An arginine stands out as the charged side chain in an otherwise hydrophobic, glycine- and serine-rich site on the fluoride-specific ion channel FluC from Arsenicicoccus, the target of this 63-residue minibinder.

Target sequence: MRLVDTLCLAVGAGLGSMVRYAVALRAPSREDLPRGAVATTAVNVTASLLIGMMLHWFVTGGLAQPLYALVGMGFAGSLGSWSPLAVGCAELVHRREWTLLATYLGGNVLGGVLAATLGWAVAGAA

Starting binder: PHETPREGEEFIAEKLAEGPSKEEFFLLAMIDGLTEIIANPASSPETKEMSADIIIDLMEYLN

Computed backbone of the complex, before any changes:
């Protein structure tokens, strides 16, 4: 791996972490859901859309490798809140709230897949 | 080489309690973001391995 790609990955990761934190500070809370669930869902869907777009442009040769490392792997990869999603799901398992668990986990996974597909399609239409 | 995401979070908490400089704060943000990249199912095994190596180097630098 080239040094420039490694630096871009690390810088992108730092920026993504900061944006995720900013979203967590501003997102509304829901009493029935784990702490930060709205923020987690929002950043996961947004990051998935971005990953889909970046991947399409990278594969089709429209995006240089260091820029993909910065934006696709680094920024979008760190913007997603998969660790908080796992913690929230474990909390719902502990509370035995199976309907909320299915909705939260399913919404994030399906929302992410659909967003990534949409992002890929949007990049192709551009 | 198998530093867990939980260990990274504990490291960040310790350093934040010390009152880091602005440069150190961004380096800690990098560790946090790389930890999430490892947790992300969209990340390739190669990307996760790179992220883990970078986390180790950053923690050694900040230590």
């Amino acid at each position: 791996m080239r040094l420039v790609d490694t630096l871009c990955l690390a810088v992108g990761a730092g920026l993504g972490s900061m944006v995720r934190y900013a979203v967590a500070l501003r997102a509304p809370s829901r009493e029935d859901l784990p702490r930060g669930a709205v923020a987690t869902t929002a950043v996961n869907v947004t990051a998935s859309l971005l990953i889909g777009m970046m991947l399409h442009w990278f594969v089709t040769g429209g995006l240089a490798q260091p820029l993909y490392a910065l934006v696709g792997m680094g920024f979008a990869g760190s913007l997603g809140s998969w660790s908080p999603l796992a913690v929230g799901c474990a909390e719902l398992v502990h509370r035995r709230e199976w309907t909320l668990l299915a909705t939260y986990l399913g919404g994030n996974v399906l929302g992410g897949v659909l967003a990534a597909t949409l992002g890929w399609a949007v990049a192709g239409a551009a | 080489p198998h530093e867990t995401p939980r260990e990274g979070e504990e490291f960040i908490a310790e350093k934040l309690a010390e009152g880091p400089s602005k440069e150190e704060f961004f380096l800690l943000a990098m560790i946090d973001g790389l930890t999430e990249i490892i947790a992300n199912p969209a990340s390739s095994p190669e990307t996760k391995e790179m992220s883990a190596d970078i986390i180790i180097d950053l923690m050694e630098y900040l230590n």

All structures and shifts in binding described here come from computation, and none has been checked by experiment.

The binder's second helix runs across the target's A10 to R20 stretch and reaches G74 to S83. The following binder loop meets target W82, and the third helix rests on target M1, T6, L9 and M73. Mutations are always in the binder, and each variant is compared with the parent, meaning the best design up to that point.

A29Q/I37S, both in the second helix, underperforms in silico. Q29 gains a hydrogen bond to target S17 and contact with M18. S37 bonds to the backbone of target M73 and still touches G77, but gives up the isoleucine's contacts with A13, G74 and S78. The new polar bonds may not repay the lost packing, though the two mutations cannot be judged separately here.

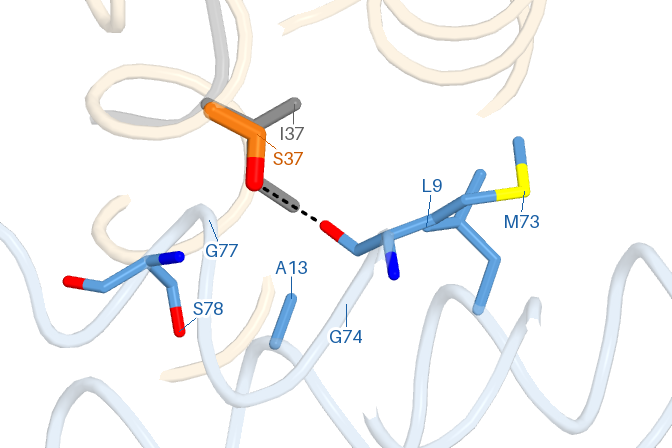
I37S near target A13, M73, G74, G77 and S78, with the old side chain gray, the new one orange and target residues blue. Only one of the repeated predictions is pictured each time, with dashes for its possible hydrogen bonds; some don't hold up in repeat predictions, and the text doesn't count them.

The loop variant N40I/A42G is predicted to bind more weakly. Isoleucine lies against target G77 but cannot make asparagine's hydrogen bond to its backbone, and it leaves W82. Glycine loses the alanine's contact with target I51. Either loss, or a floppier loop, could be responsible.

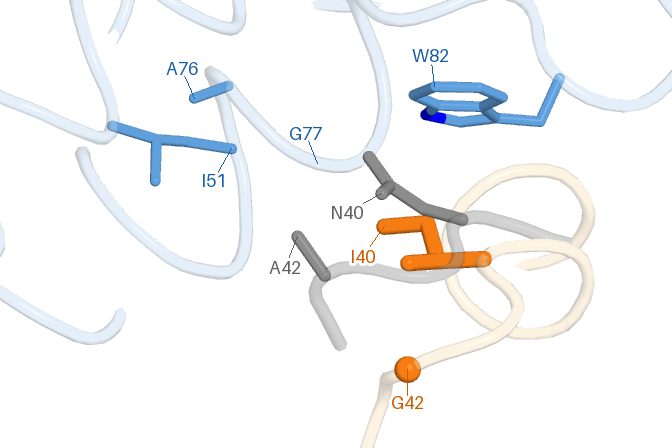
N40I/A42G with target I51, G77 and W82.

For E36Y, in the second helix, the predicted effect is positive, and this variant becomes the parent. Glutamate hydrogen-bonds to target S83 and the backbone of W82 and S83. Tyrosine drops those bonds, stays against target R20 and S78, and adds S81 and P84. A broad ring probably covers this patch well while avoiding the cost of partly burying a carboxylate.

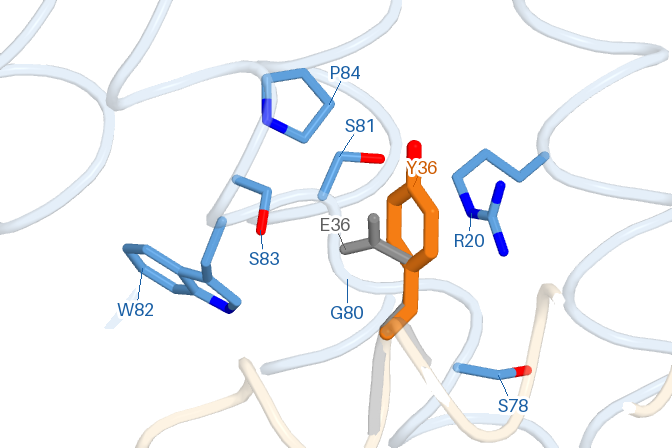
E36Y among target R20, S78, S81, W82, S83 and P84.

D32Q, one turn back along the helix, is strongly disfavored by the calculation. Aspartate forms a salt bridge with target R20 and a hydrogen bond with S17. The neutral glutamine still touches S17 but makes neither bond. Binder A29 picks up a backbone hydrogen bond to that serine, apparently a poor substitute.

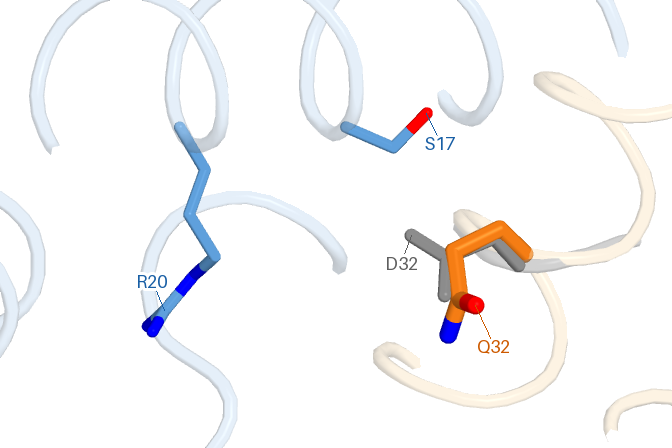
D32Q beside target S17 and R20.

M30N/Y36Q is far inferior by the score. In the parent, M30 covers target A10 and G14, while Y36 spans the patch between target R20 and P84. The variant cannot be placed reliably, so its contacts are unknown. Swapping two large side chains for polar amides plausibly removes too much hydrophobic surface.

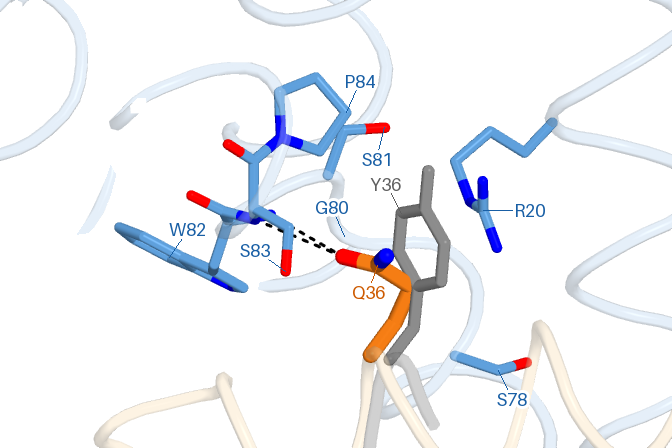
Y36Q with target R20, S78, S81 and P84.

G33H has a large negative predicted effect. This glycine, in the middle of the second helix, only grazes target A13, S17, R20 and S78, and with histidine no convincing complex emerges. Sparse contacts need not mean spare room: the helices likely approach too closely here to admit a ring.

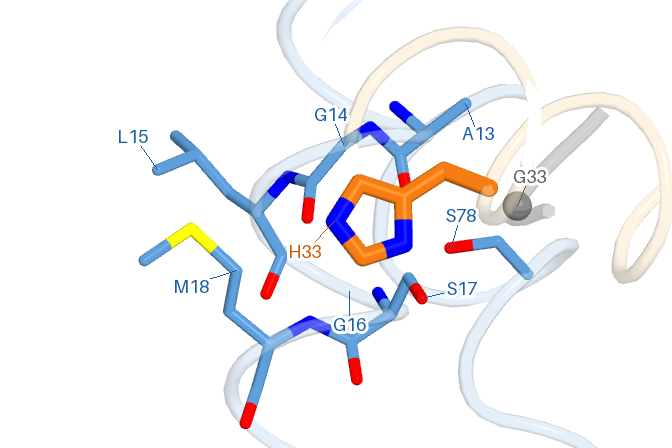
G33H overlaid on the parent's pose, near target A13, S17 and S78.

With I37K/P41R, the binder is predicted to bind much more weakly. The parent's I37 sits on target A13, G74, G77 and S78, and its loop residue P41 leans on target W82. The variant has no dependable binding mode. Two long, positively charged side chains presumably suit these uncharged surfaces poorly, though neither can be singled out.

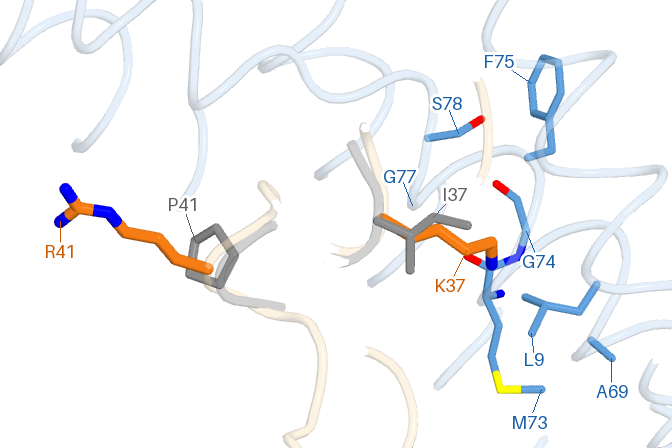
I37K/P41R superimposed on the parent's pose, with target M73, G74, G77 and S78.

Y36I underperforms badly in silico. The tyrosine's contacts with target R20, S78, S81 and P84 give way to an uncertain placement of the binder. This suggests that hydrophobicity alone is insufficient, since a short, branched side chain lacks the ring's reach and flat face.

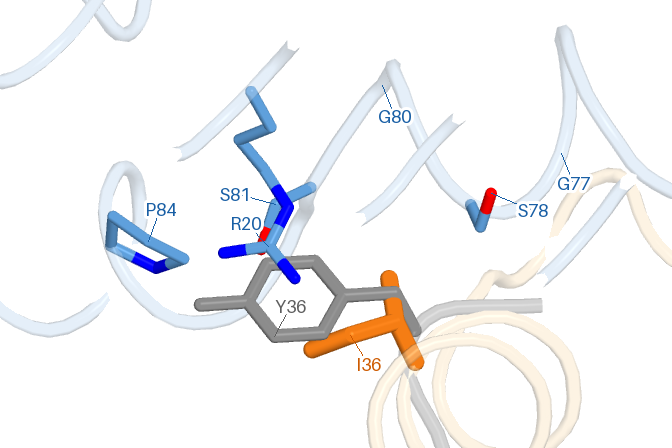
Y36I near target R20, S78, S81 and P84.

The calculation disfavors I37E. Glutamate keeps the contact with target G77 but loses A13, G74 and S78. Small residues there leave a shallow surface that isoleucine can cover, and it probably offers a carboxylate little in return for shedding water.

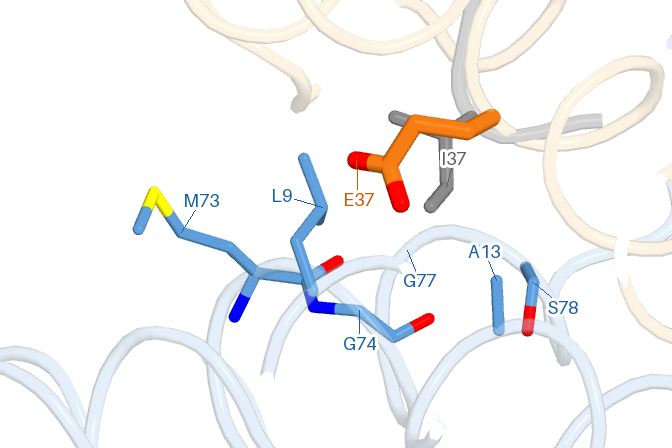
I37E against target A13, G74, G77 and S78.

For D32M, the predicted effect is strongly negative. Methionine can reproduce neither the salt bridge to target R20 nor the aspartate's hydrogen bond to S17, and the model settles on no trustworthy arrangement. As with glutamine, losing the charge pair is a likely cause.

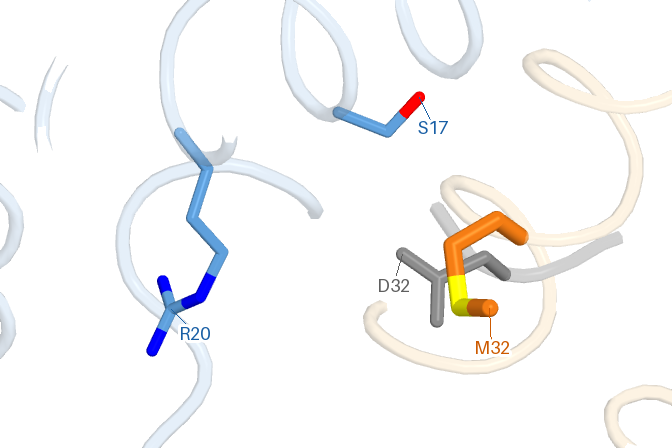
D32M next to target S17 and R20.

E23F/A29L, both in the second helix, outperforms the parent in silico, and both mutations are carried forward with E36Y. Alanine only brushes the target, whereas L29 reaches target M18 and Y21. Binder D32 also shifts its packing from target S17 to Y21. Position 23 makes no lasting target contact before or after. The leucine's hydrophobic packing is the more visible explanation, but no variant isolates it.

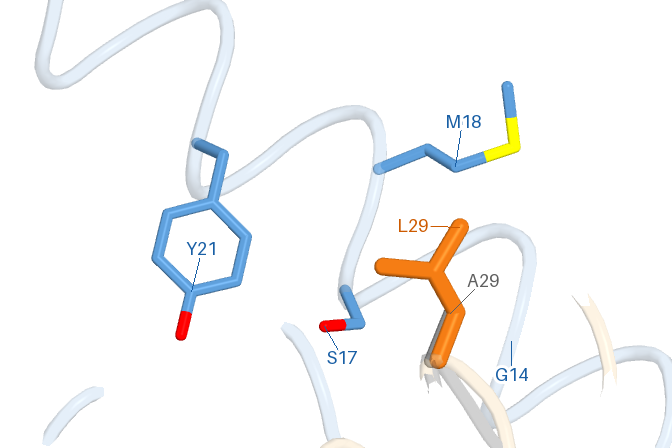
A29L with target G14, S17, M18 and Y21.

I54V, in the third helix, is about level by the score, so the parent keeps isoleucine. I54 rests on target T6, L9 and A10, while the shorter valine just skims T6 and A10. This part of the interface seems to tolerate a small loss of packing.

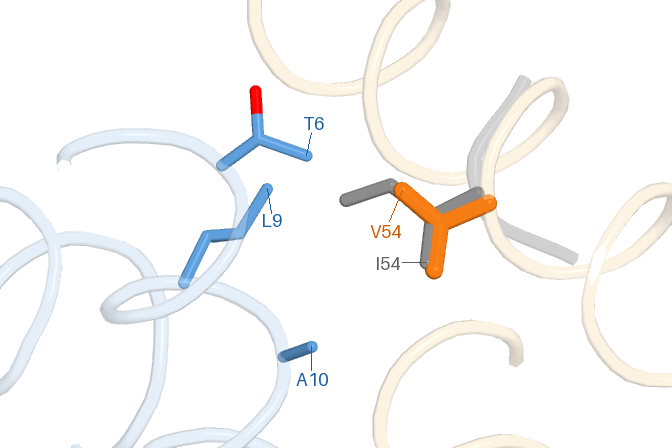
I54V facing target T6, L9 and A10.

G33Q/N40I is heavily disfavored by the calculation. It adds a side chain where the binder passes close to target A13 and S78, and removes the amide that bonds to the backbone of target G77. No reliable pose results. Crowding and the missing hydrogen bond may both contribute, in line with earlier variants at these positions.

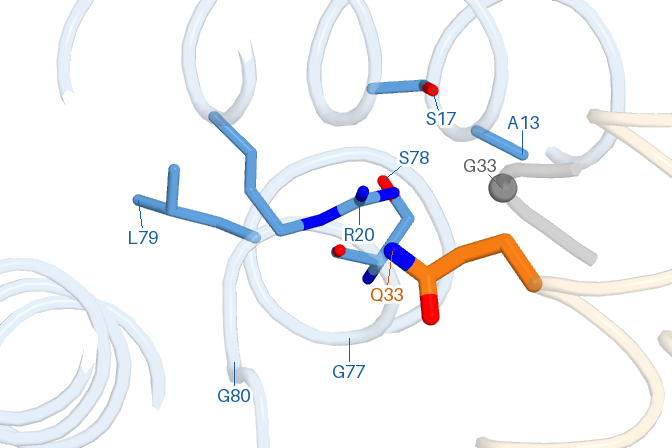
G33Q placed on the parent's pose, among target A13, S17, R20 and S78.

D32W is predicted to bind far more weakly. In this parent, the aspartate hydrogen-bonds to both target S17 and Y21 while pairing with R20. Tryptophan leaves the binder's position unresolved, probably because a bulky, uncharged ring cannot take over that compact polar network.

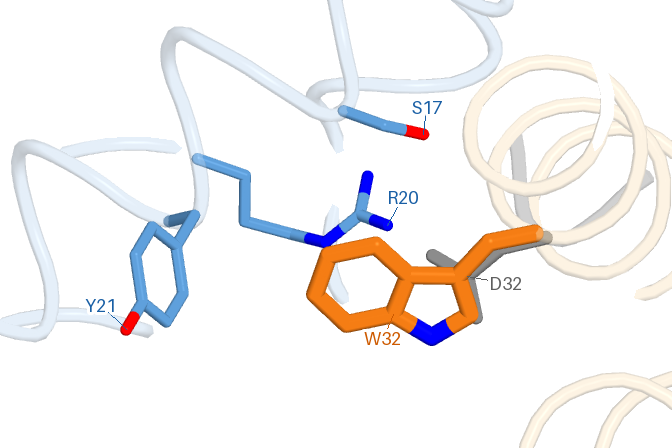
D32W beside target S17, R20 and Y21.

By the score, G33D is markedly inferior. Where glycine fits lightly against target A13, S17, R20 and S78, aspartate yields no well-defined complex. Even an acid near the arginine fares like histidine, which points to lack of space as the shared problem.

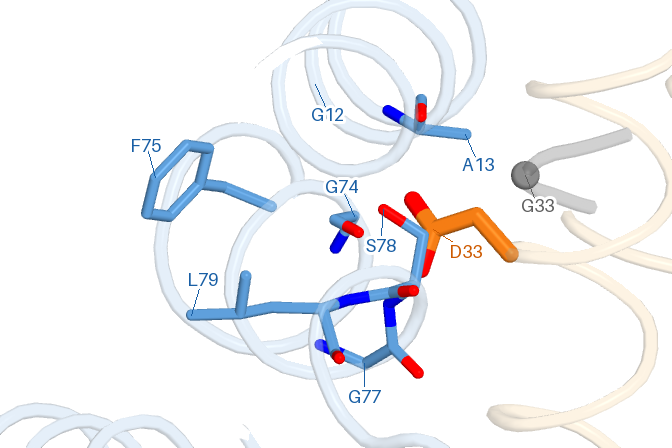
G33D overlaid on the parent's pose, near target A13, G74, G77 and S78.

T35I, in the second helix, is favored by the calculation and joins the parent. Neither threonine nor isoleucine touches the target consistently, so contacts do not explain the gain. Isoleucine generally suits a helix better than threonine, but that is only a guess at the cause.

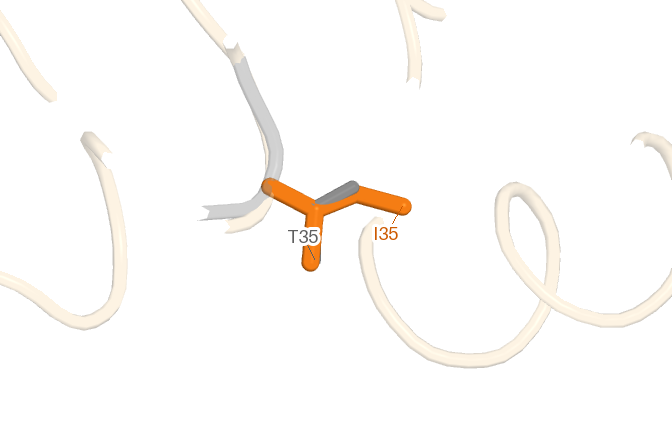
T35I on the binder, with no target residue close enough to draw.

L29F/M30Y underperforms by a wide margin in silico. The parent's L29 lies against target M18 and Y21, and its M30 against target A10. With two aromatics there, the binder has no credible placement. One or both rings may be too bulky for such closely packed helices.

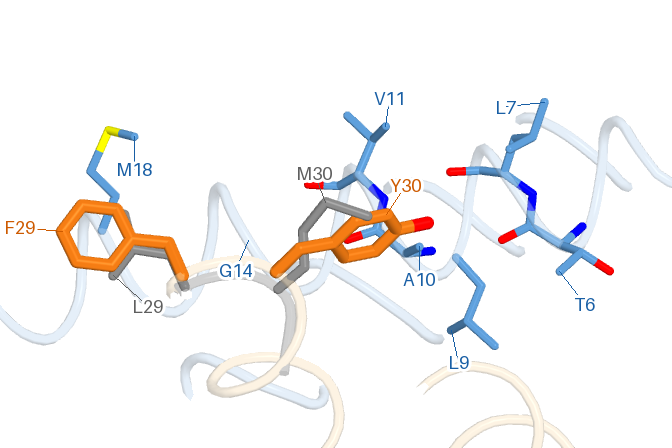
L29F/M30Y superimposed on the parent's pose, with target A10, G14 and M18.

The best design overall is E23F/A29L/T35I/E36Y. It is predicted to bind much more tightly than the starting binder, and its interface is modelled with confidence.

Final binder: PHETPREGEEFIAEKLAEGPSKFEFFLLLMIDGLIYIIANPASSPETKEMSADIIIDLMEYLN

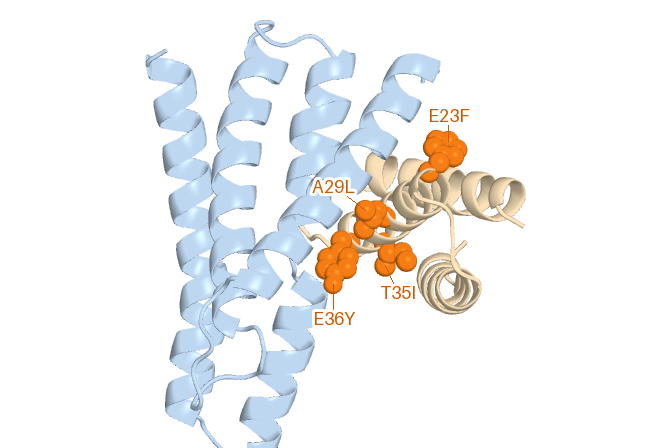
The whole final complex, with the target pale blue, the binder pale orange and side chains that differ from the start as orange spheres.

Against this target, the predictions favor a close-fitting helix with a charged anchor amid hydrophobic packing. On the binder, that means aspartate at 32 for target R20, S17 and Y21, glycine at 33 where space appears tight, tyrosine at 36 for the patch around target S81 and P84, and isoleucine at 37 over target A13, G74 and G77.

Around that core, the favored design has F26, L29, M30 and L34 along the target's first helix, N40 bonding to the backbone of target G77, and P41 on target W82, although none of these is tested alone. Binder position 54 accepts isoleucine or valine. I35 and F23 lie outside the steady contacts, and only I35 is favored on its own evidence.

The calculations argue against replacing the binder's acid at 32 with a neutral residue, adding a side chain at 33, trading away the ring at 36, or putting a charge at 37. With less certainty, because the mutations come in pairs, they also discourage serine at 37, asparagine at 30, removing the amide at 40, and aromatics at both 29 and 30.